# Designing a nanobody against a DUF4367 domain-containing protein

Target sequence, from a Bacteroidota DUF4367 domain-containing protein: MKTQLKIFALFTLLLLYSCKENSDKVSKSNDADNEFLKTLVERQIGKSNYYISLPKDYVIEETNGEDFSVYHFYPADSTKKTDFSGGFYFGNHPSQFPPDSKSCTTENKKNRILGQDSNWTVYNCDGNYSVQTIIDSKSGENWNELLHIFGNTKSNKNLNNMLLIFSTMKKN

Starting nanobody, numbered sequentially rather than by an antibody scheme: QLQLVESGGGLVQAGGSLRLSCTASGSTFFMGWFRQGPGKEREFVAVISWEFGVRYYVDSVKGRFTISRDNAKNTLYLQMNSLKSEDTAVYYCAAKLPRQPGFSYWGKGTRVTVSS

This is the structural model for those sequences.
Amino acid sequence: MKTQLKIFALFTLLLLYSCKENSDKVSKSNDADNEFLKTLVERQIGKSNYYISLPKDYVIEETNGEDFSVYHFYPADSTKKTDFSGGFYFGNHPSQFPPDSKSCTTENKKNRILGQDSNWTVYNCDGNYSVQTIIDSKSGENWNELLHIFGNTKSNKNLNNMLLIFSTMKKN
Amino acid sequence: QLQLVESGGGLVQAGGSLRLSCTASGSTFFMGWFRQGPGKEREFVAVISWEFGVRYYVDSVKGRFTISRDNAKNTLYLQMNSLKSEDTAVYYCAAKLPRQPGFSYWGKGTRVTVSS
Repeated sequence: MKTQLKIFALFTLLLLYSCKENSDKVSKSNDADNEFLKTLVERQIGKSNYYISLPKDYVIEETNGEDFSVYHFYPADSTKKTDFSGGFYFGNHPSQFPPDSKSCTTENKKNRILGQDSNWTVYNCDGNYSVQTIIDSKSGENWNELLHIFGNTKSNKNLNNMLLIFSTMKKN
Repeated sequence: QLQLVESGGGLVQAGGSLRLSCTASGSTFFMGWFRQGPGKEREFVAVISWEFGVRYYVDSVKGRFTISRDNAKNTLYLQMNSLKSEDTAVYYCAAKLPRQPGFSYWGKGTRVTVSS
């Protein structure tokens, strides 16, 4: 009777400890996400009516073709280590393909962008992460109906941070 | 000034293949291939983001042409397979530098002729 109660109390304590640790880990993760989001500054994407939040020391550079626009974001200071970089393609002819590497693994992640569920293809090439998705741009125009979003980084933390950045995209 | 030198053009039978090369004298941000056929305006063929390797093709060449790069050699490639008579054109290598508008640097072109 007393030995069974002690074993029961030990199992109950282990279960409560495990639940508390999981709750603390989830709360700590959400707090880190919120702290990262607070460091971001909203930017207009070129002269479009799209906006995205980026770190203060990042720039957006536009490249136009005849039937597409591509915007790249990266640190303004080219001498600093790049935590992440990426871009946005607006047009009707996006293509996804894997990185040029023979040792990549692939997984899918979900995110919400422009009020849409999006499926991200995540390539891990020996700790070099490349992510891509193609979604409806919601432009209401004929030449740029699709939005191809892509990014590169070298850590899981920065992969998560980059996906948070992409989730801030809005159309005004 | 950034310089771009194309090579690999020539005469080829329909259904055949050619590989174009373009060597850049310095670093670029975006590179691509454009072409101008007889009596036609210059048109986009394929572009590649130099750092990200993201590629875009005009629909008429998708699945037949492959753009690629060798960063160590500052060289852009266009593998052209299953060539058709309508692919006959002068092919131009073009580049965009960081923090500059548009494709501002162009090679002199290399001629591709596809015979029936």

All structures and binding effects described here are predictions, not measurements.

## Step 1: F30W, Y56F and K96L

Do the binder mutations F30W, Y56F and K96L make the predicted association less stable? Yes, far less stable.

In the starting binder, F30 rests on target T63, V70 and H72, Y56 hydrogen-bonds to target H148, and K96 forms a salt bridge with target E61. Removing a hydroxyl and a positive charge could cost both polar interactions, but the variant cannot be placed reliably, so the cause is uncertain.

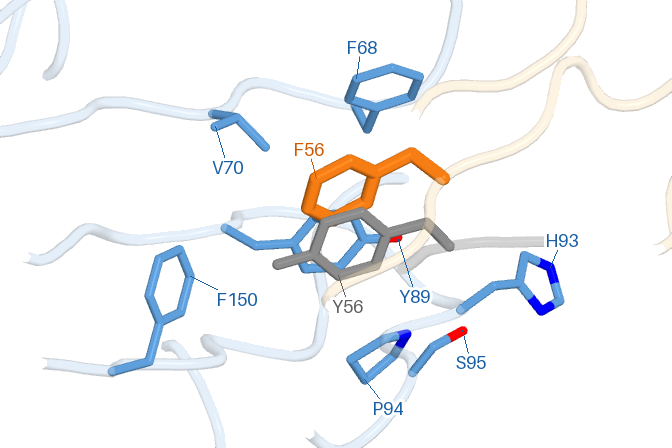
Y56F near target Y89 and P94, with the old side chain gray, the new one orange and target residues blue. Dashes in these pictures mark polar contacts in a single prediction; some don't hold up in repeat predictions, and the text doesn't count them.

## Step 2: F29T and V47E

Before I order F29T with V47E, are they expected to hurt binding? Yes, predicted binding suffers badly.

Binder F29 originally lies against target H72 and Y74, and V47 against target F68. No dependable complex emerges for the variant. Losing a ring or putting a charge beside a hydrophobic residue could each be responsible.

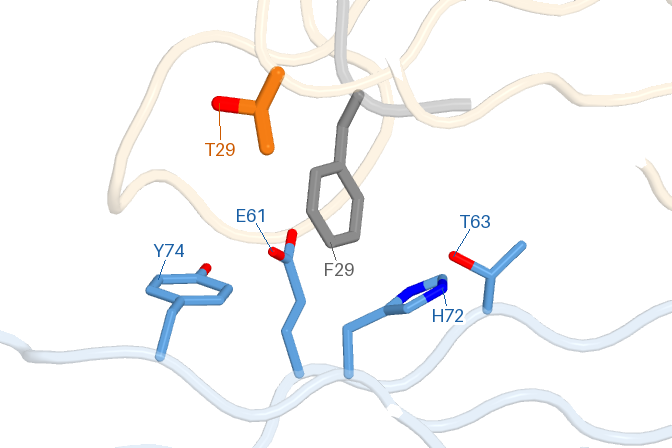
F29T beside target H72 and Y74.

## Step 3: F30W, S49L and P98R

Where does the F30W, S49L and P98R variant land relative to the starting design? Above it in the predictions, so it becomes the parent sequence for the next step.

Binder W30 keeps the packing on target T63 and V70, gives up H72, and adds a hydrogen bond to T63. Two marginal positions also engage: L49 meets target F150, and R98 takes over target Y74 from binder F29. All three may contribute.

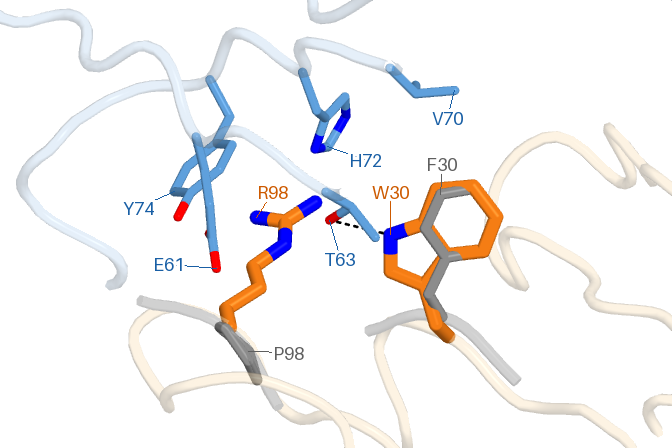
F30W and P98R near target T63, V70 and Y74.

## Step 4: V54A

Does V54A make the modelled association less stable? No, it becomes more stable, and A54 is kept.

Alanine touches target F97 and F150 just as valine does, while binder F52 gains contact with target F97. The smaller side chain may let its neighbours settle closer to this aromatic patch.

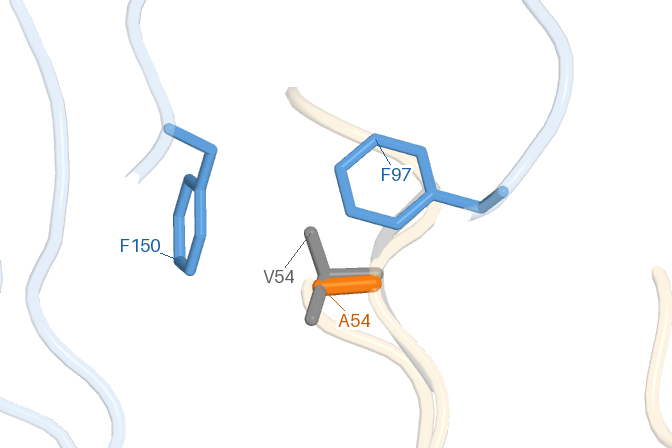
V54A beside target F97 and F150.

## Step 5: Y56I and Q100N

Before Y56I and Q100N go on the order sheet, do they hurt predicted binding? Yes, it suffers.

Binder Y56 spans target F68, V70 and Y89, whereas isoleucine misses V70. Position 100 only grazes target E61 either way. Reduced hydrophobic coverage is the likelier cause, evidently not offset by a new hydrogen bond from binder K62 to the target's H93 backbone.

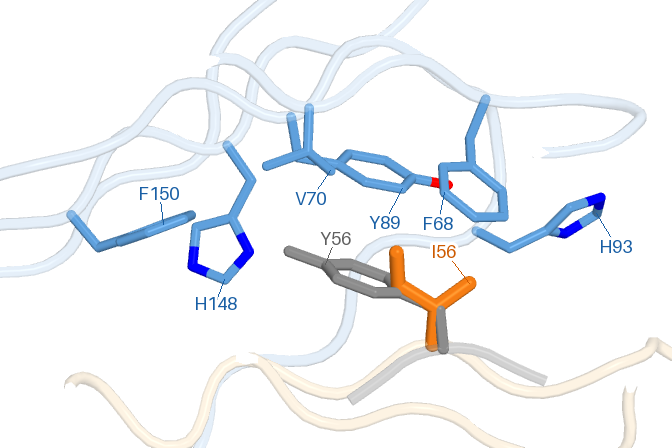
Y56I near target F68, V70 and Y89.

## Step 6: F29H, A54V and R98N

Where do F29H, A54V and R98N put the design relative to the parent sequence? Below it in predicted binding.

Binder H29 gains a hydrogen bond to target H72, but N98 scarcely reaches target Y74, and R99 loses its backbone bond to target E61. With valine back at 54, binder F52 also leaves target F97, consistent with step 4. The cost may be shared.

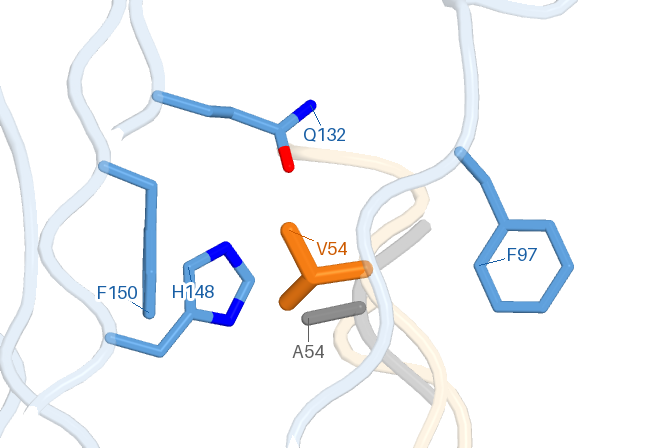
A54V near target F97, H148 and F150.

## Step 7: F52L and G53I

Do F52L and G53I destabilize the computed association? Yes, greatly.

Binder F52 covers a broad surface: target H72, S85, G86, F97, F150, G151 and N152. Leucine retains only H72, F150 and N152. Although I53 reaches target P99, binder E51 loses its hydrogen bond to target S85. A flat ring probably suits the surface over the target's glycines better than a branched chain, though either mutation could matter.

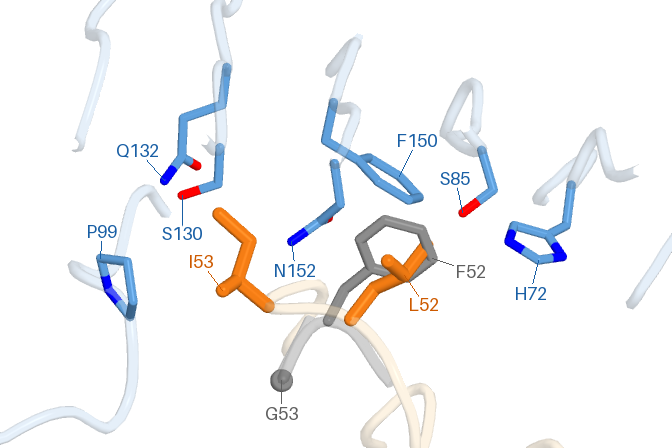
F52L and G53I near target H72, P99, F150 and N152.

## Step 8: E51D and R55K

If I order E51D with R55K, should I expect binding to suffer? Yes, it is predicted to weaken.

Both mutations preserve charge, yet neither new residue holds a lasting contact. Aspartate is one carbon shorter and may not reach target S85, which binder E51 hydrogen-bonds. Binder R55 only brushes target S95 and F97, so it has less to lose.

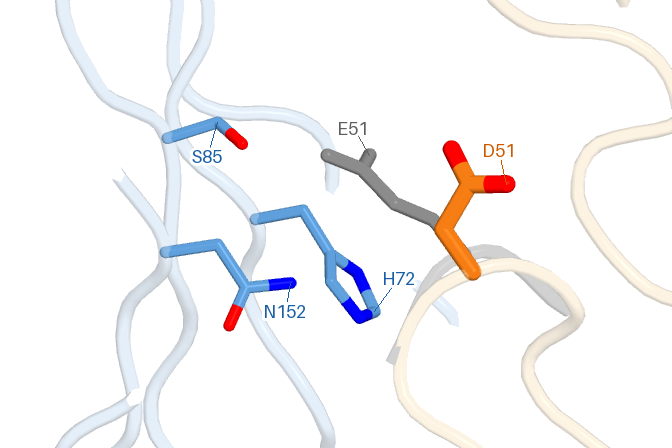
E51D near target H72, S85 and N152.

## Step 9: L49F and Q100H

Where does the L49F and Q100H variant land against the parent sequence? The prediction puts it below.

Binder F49 touches target H72 as well as F150, while position 100 stays peripheral. However, the hydrogen bonds from binder W30 to target T63 and from binder E51 to target S85 disappear. The larger ring may gain contact by displacing its neighbours.

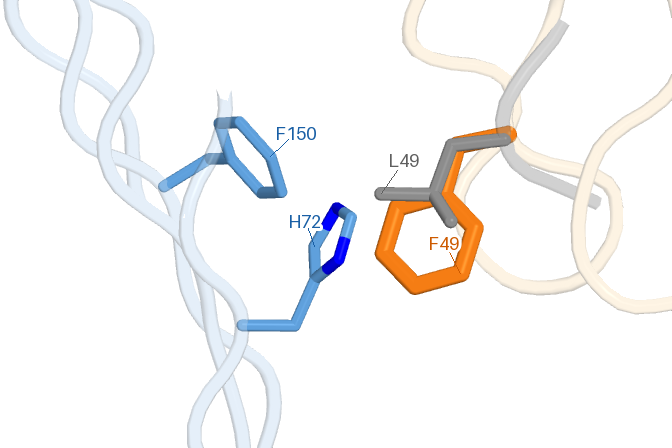
L49F beside target H72 and F150.

## Step 10: R55T

Does R55T make the predicted association less stable? No, stability rises, and T55 joins the parent sequence.

Arginine merely skims target S95 and F97, whereas threonine hydrogen-bonds to S95 through both backbone and side chain. A short polar residue appears to fit this target loop well enough to outweigh binder A54's lost packing on target F97 and F150.

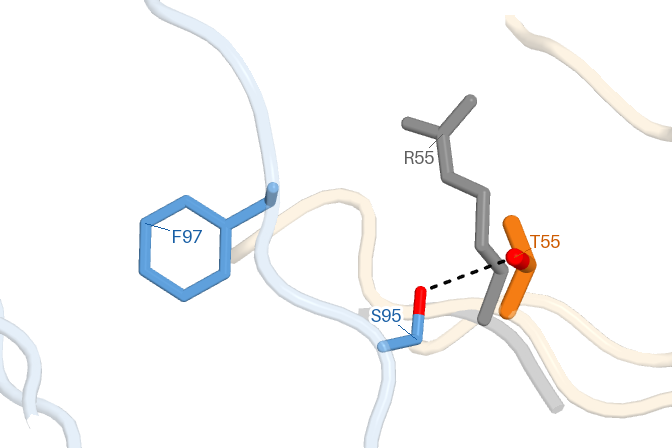
R55T beside target S95 and F97.

## Step 11: R98A

Before I put R98A on the order sheet, does it hurt modelled binding? Yes, severely.

Binder R98 lies against target Y74, while alanine leaves that ring and only grazes target E61. Binder R99 picks up the tyrosine contact without rescuing the design. This lone mutation shows that R98 matters, perhaps because its long chain and flat, charged tip suit an aromatic partner.

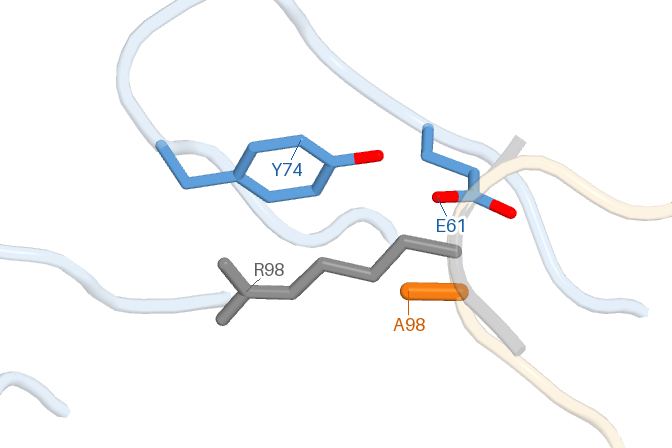
R98A near target E61 and Y74.

## Step 12: W30H and R99W

Where do W30H and R99W leave the design relative to the parent sequence? Far below it in the predictions.

In the parent sequence, W30 engages target T63 and V70, while R99 touches target A76 and bonds through its backbone to target E61. The variant has no trustworthy binding arrangement, so contacts cannot tell us whether the smaller ring at 30 or the bulk at 99 is responsible.

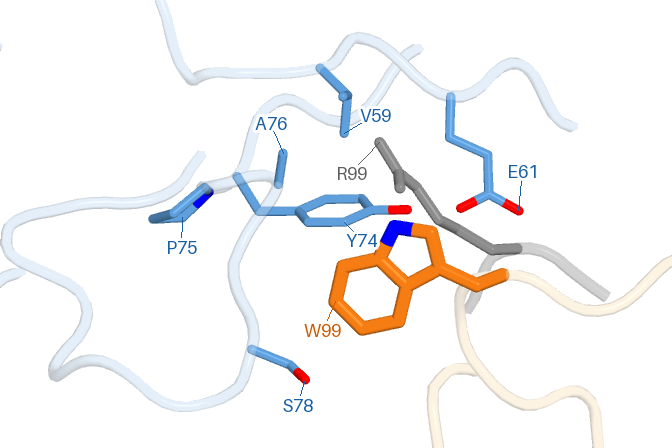
R99W laid onto the parent sequence's pose, near target E61, Y74 and A76.

## Step 13: A54Y and R98M

Do A54Y and R98M make the computed association less stable? Yes, by a large margin.

Binder Y54 gains packing on target F150, and M98 still meets target Y74, so the contacts offer no clear explanation. Tyrosine may crowd a position where alanine outperforms valine, and methionine may lack a charge that matters at 98.

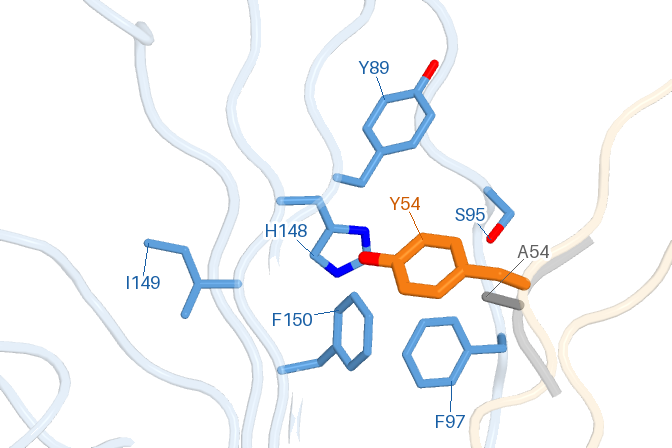
A54Y near target F97, H148 and F150.

## Step 14: L49Y, R98L and R99Y

Before I order L49Y, R98L and R99Y together, are they predicted to hurt binding? Yes, heavily.

They replace the binder residues contacting target F150, Y74 and A76, respectively, and the resulting complex is too uncertain to interpret. Given step 11, losing R98 is a plausible cause, though the tyrosines could add to it.

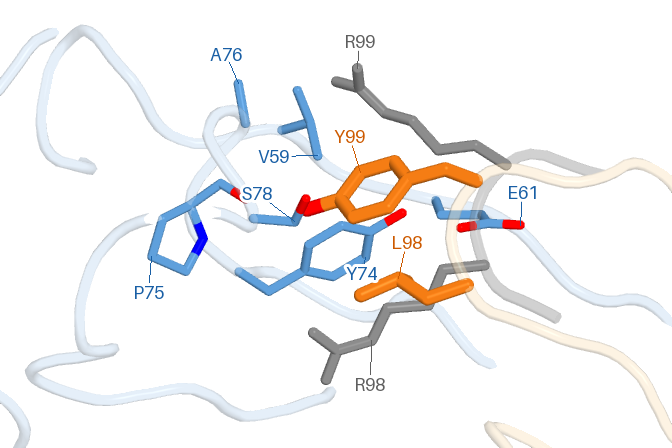
R99Y and R98L laid onto the parent sequence's pose, near target E61, Y74 and A76.

## Step 15: F29S and Q100E

Where does the F29S and Q100E variant land relative to the parent sequence? Above it in predicted binding, and both mutations carry forward.

Serine gives up F29's packing on target E61 and H72, and E100 hardly touches the target, so direct contacts do not explain the gain. Elsewhere, binder K62 forms a salt bridge with target D67, and R99 adds packing and a backbone bond to target Y74. The benefit may come from a small repositioning.

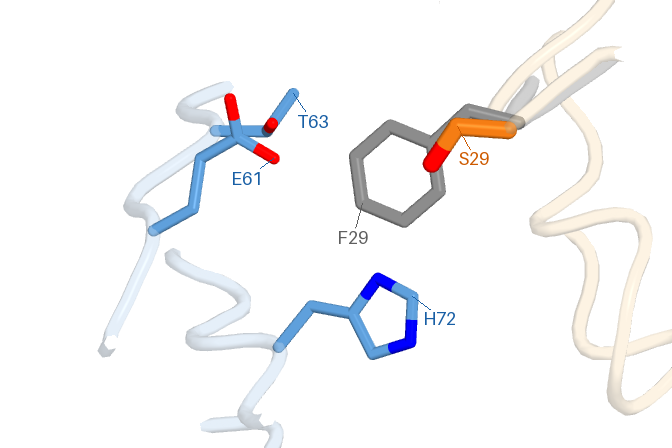
F29S near target E61, T63 and H72.

## Step 16: W30R and V47G

Do W30R and V47G make the modelled association less stable? Yes, stability falls.

Binder R30 preserves the hydrogen bond to target T63 but loses target V70, suggesting that tryptophan's hydrophobic face matters too. G47 drops a faint contact with target F68, and binder K62 loses its salt bridge. Neither mutation can be singled out.

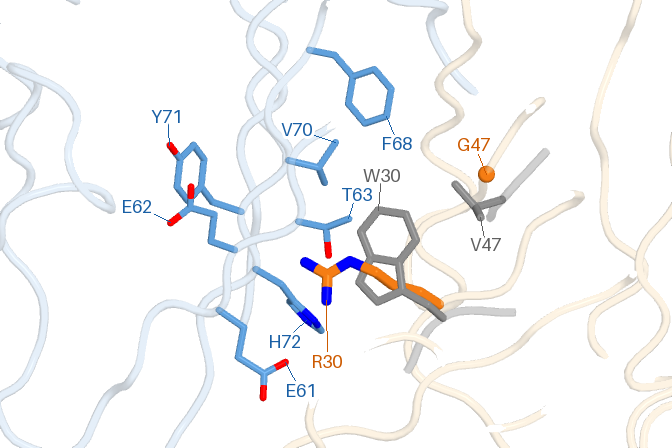
W30R and V47G near target T63, F68 and V70.

## Step 17: R99G

Before R99G goes on my order sheet, does it hurt predicted binding? No, it is essentially neutral, and the parent sequence keeps R99.

Glycine loses packing on target V59 and Y74 and a bond to target A76, yet retains the backbone hydrogen bonds to target E61 and Y74. The main chain seems to do much of the work here.

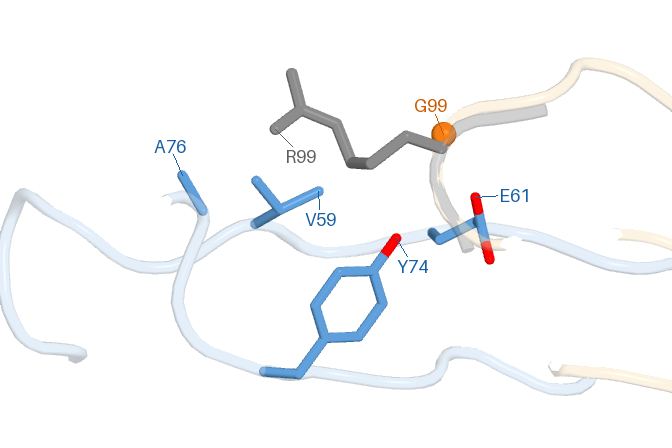
R99G near target V59, E61, Y74 and A76.

## Step 18: G53V and R99K

Where does the G53V and R99K variant land relative to the parent sequence? It is predicted to land above, and both mutations are kept.

Binder K99 preserves arginine's hydrogen bonds and trades packing on target V59 for A76, while V53 lightly touches target S95, Q96 and F97. Binder Y56 gains target S95, and K96 swaps its salt bridge for hydrogen bonds to target E62 and T63. That swap also occurs in neutral step 17, so it probably does not explain the gain alone.

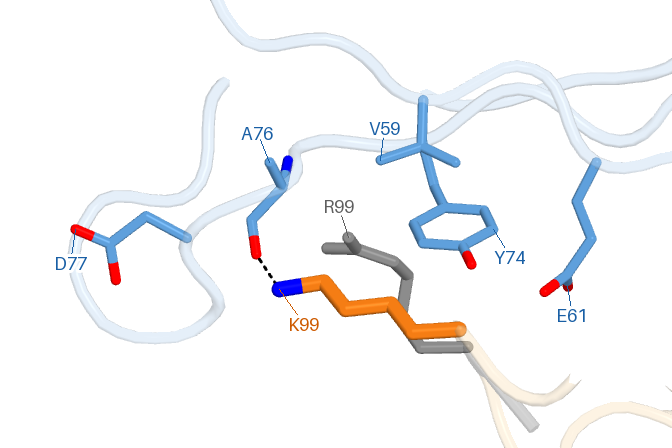
R99K near target E61, Y74 and A76.

## What this target wants from a binder

The best design comes from step 18 and is predicted to bind far better than the start. It carries F29S, F30W, S49L, G53V, V54A, R55T, P98R, R99K and Q100E.

Final sequence: QLQLVESGGGLVQAGGSLRLSCTASGSTSWMGWFRQGPGKEREFVAVILWEFVATYYVDSVKGRFTISRDNAKNTLYLQMNSLKSEDTAVYYCAAKLRKEPGFSYWGKGTRVTVSS

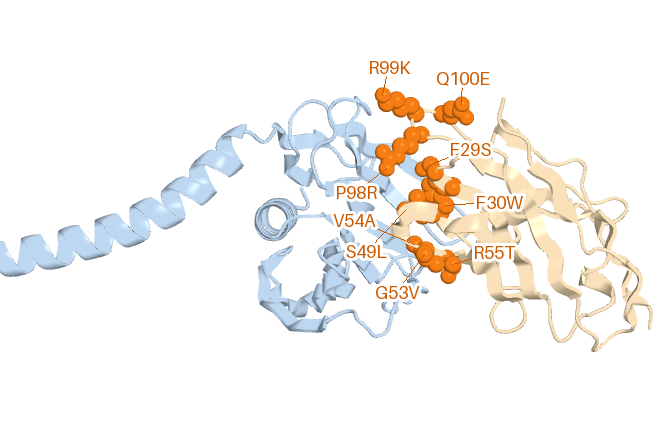
The final complex, with the target pale blue, the binder pale orange and side chains that differ from the start as orange spheres.

The predictions favor aromatic binder residues at three central positions: W30 on target T63 and V70, F52 across the patch around target G86 and F150, and Y56 on target F68, V70 and Y89. Binder F44 and L49 extend this packing onto target F68 and F150, respectively.

Around them, the predictions favor polar residues with suitable reach: E51 for target S85, T55 for target S95, K62 for target D67 and K96 beside target E61 to T63. Single mutations give the clearest support to a small alanine at binder position 54, threonine at 55, and arginine at 98 against target Y74. Binder position 99 seems chiefly to need its backbone hydrogen bonds, which glycine, arginine and lysine all supply.

The predictions argue most directly against removing binder R98. They also disfavor shrinking the aromatic residues at binder positions 30, 52 and 56, shortening E51, or placing aromatic rings at 49, 54 or 99, although those warnings rest on mutations tested in combination.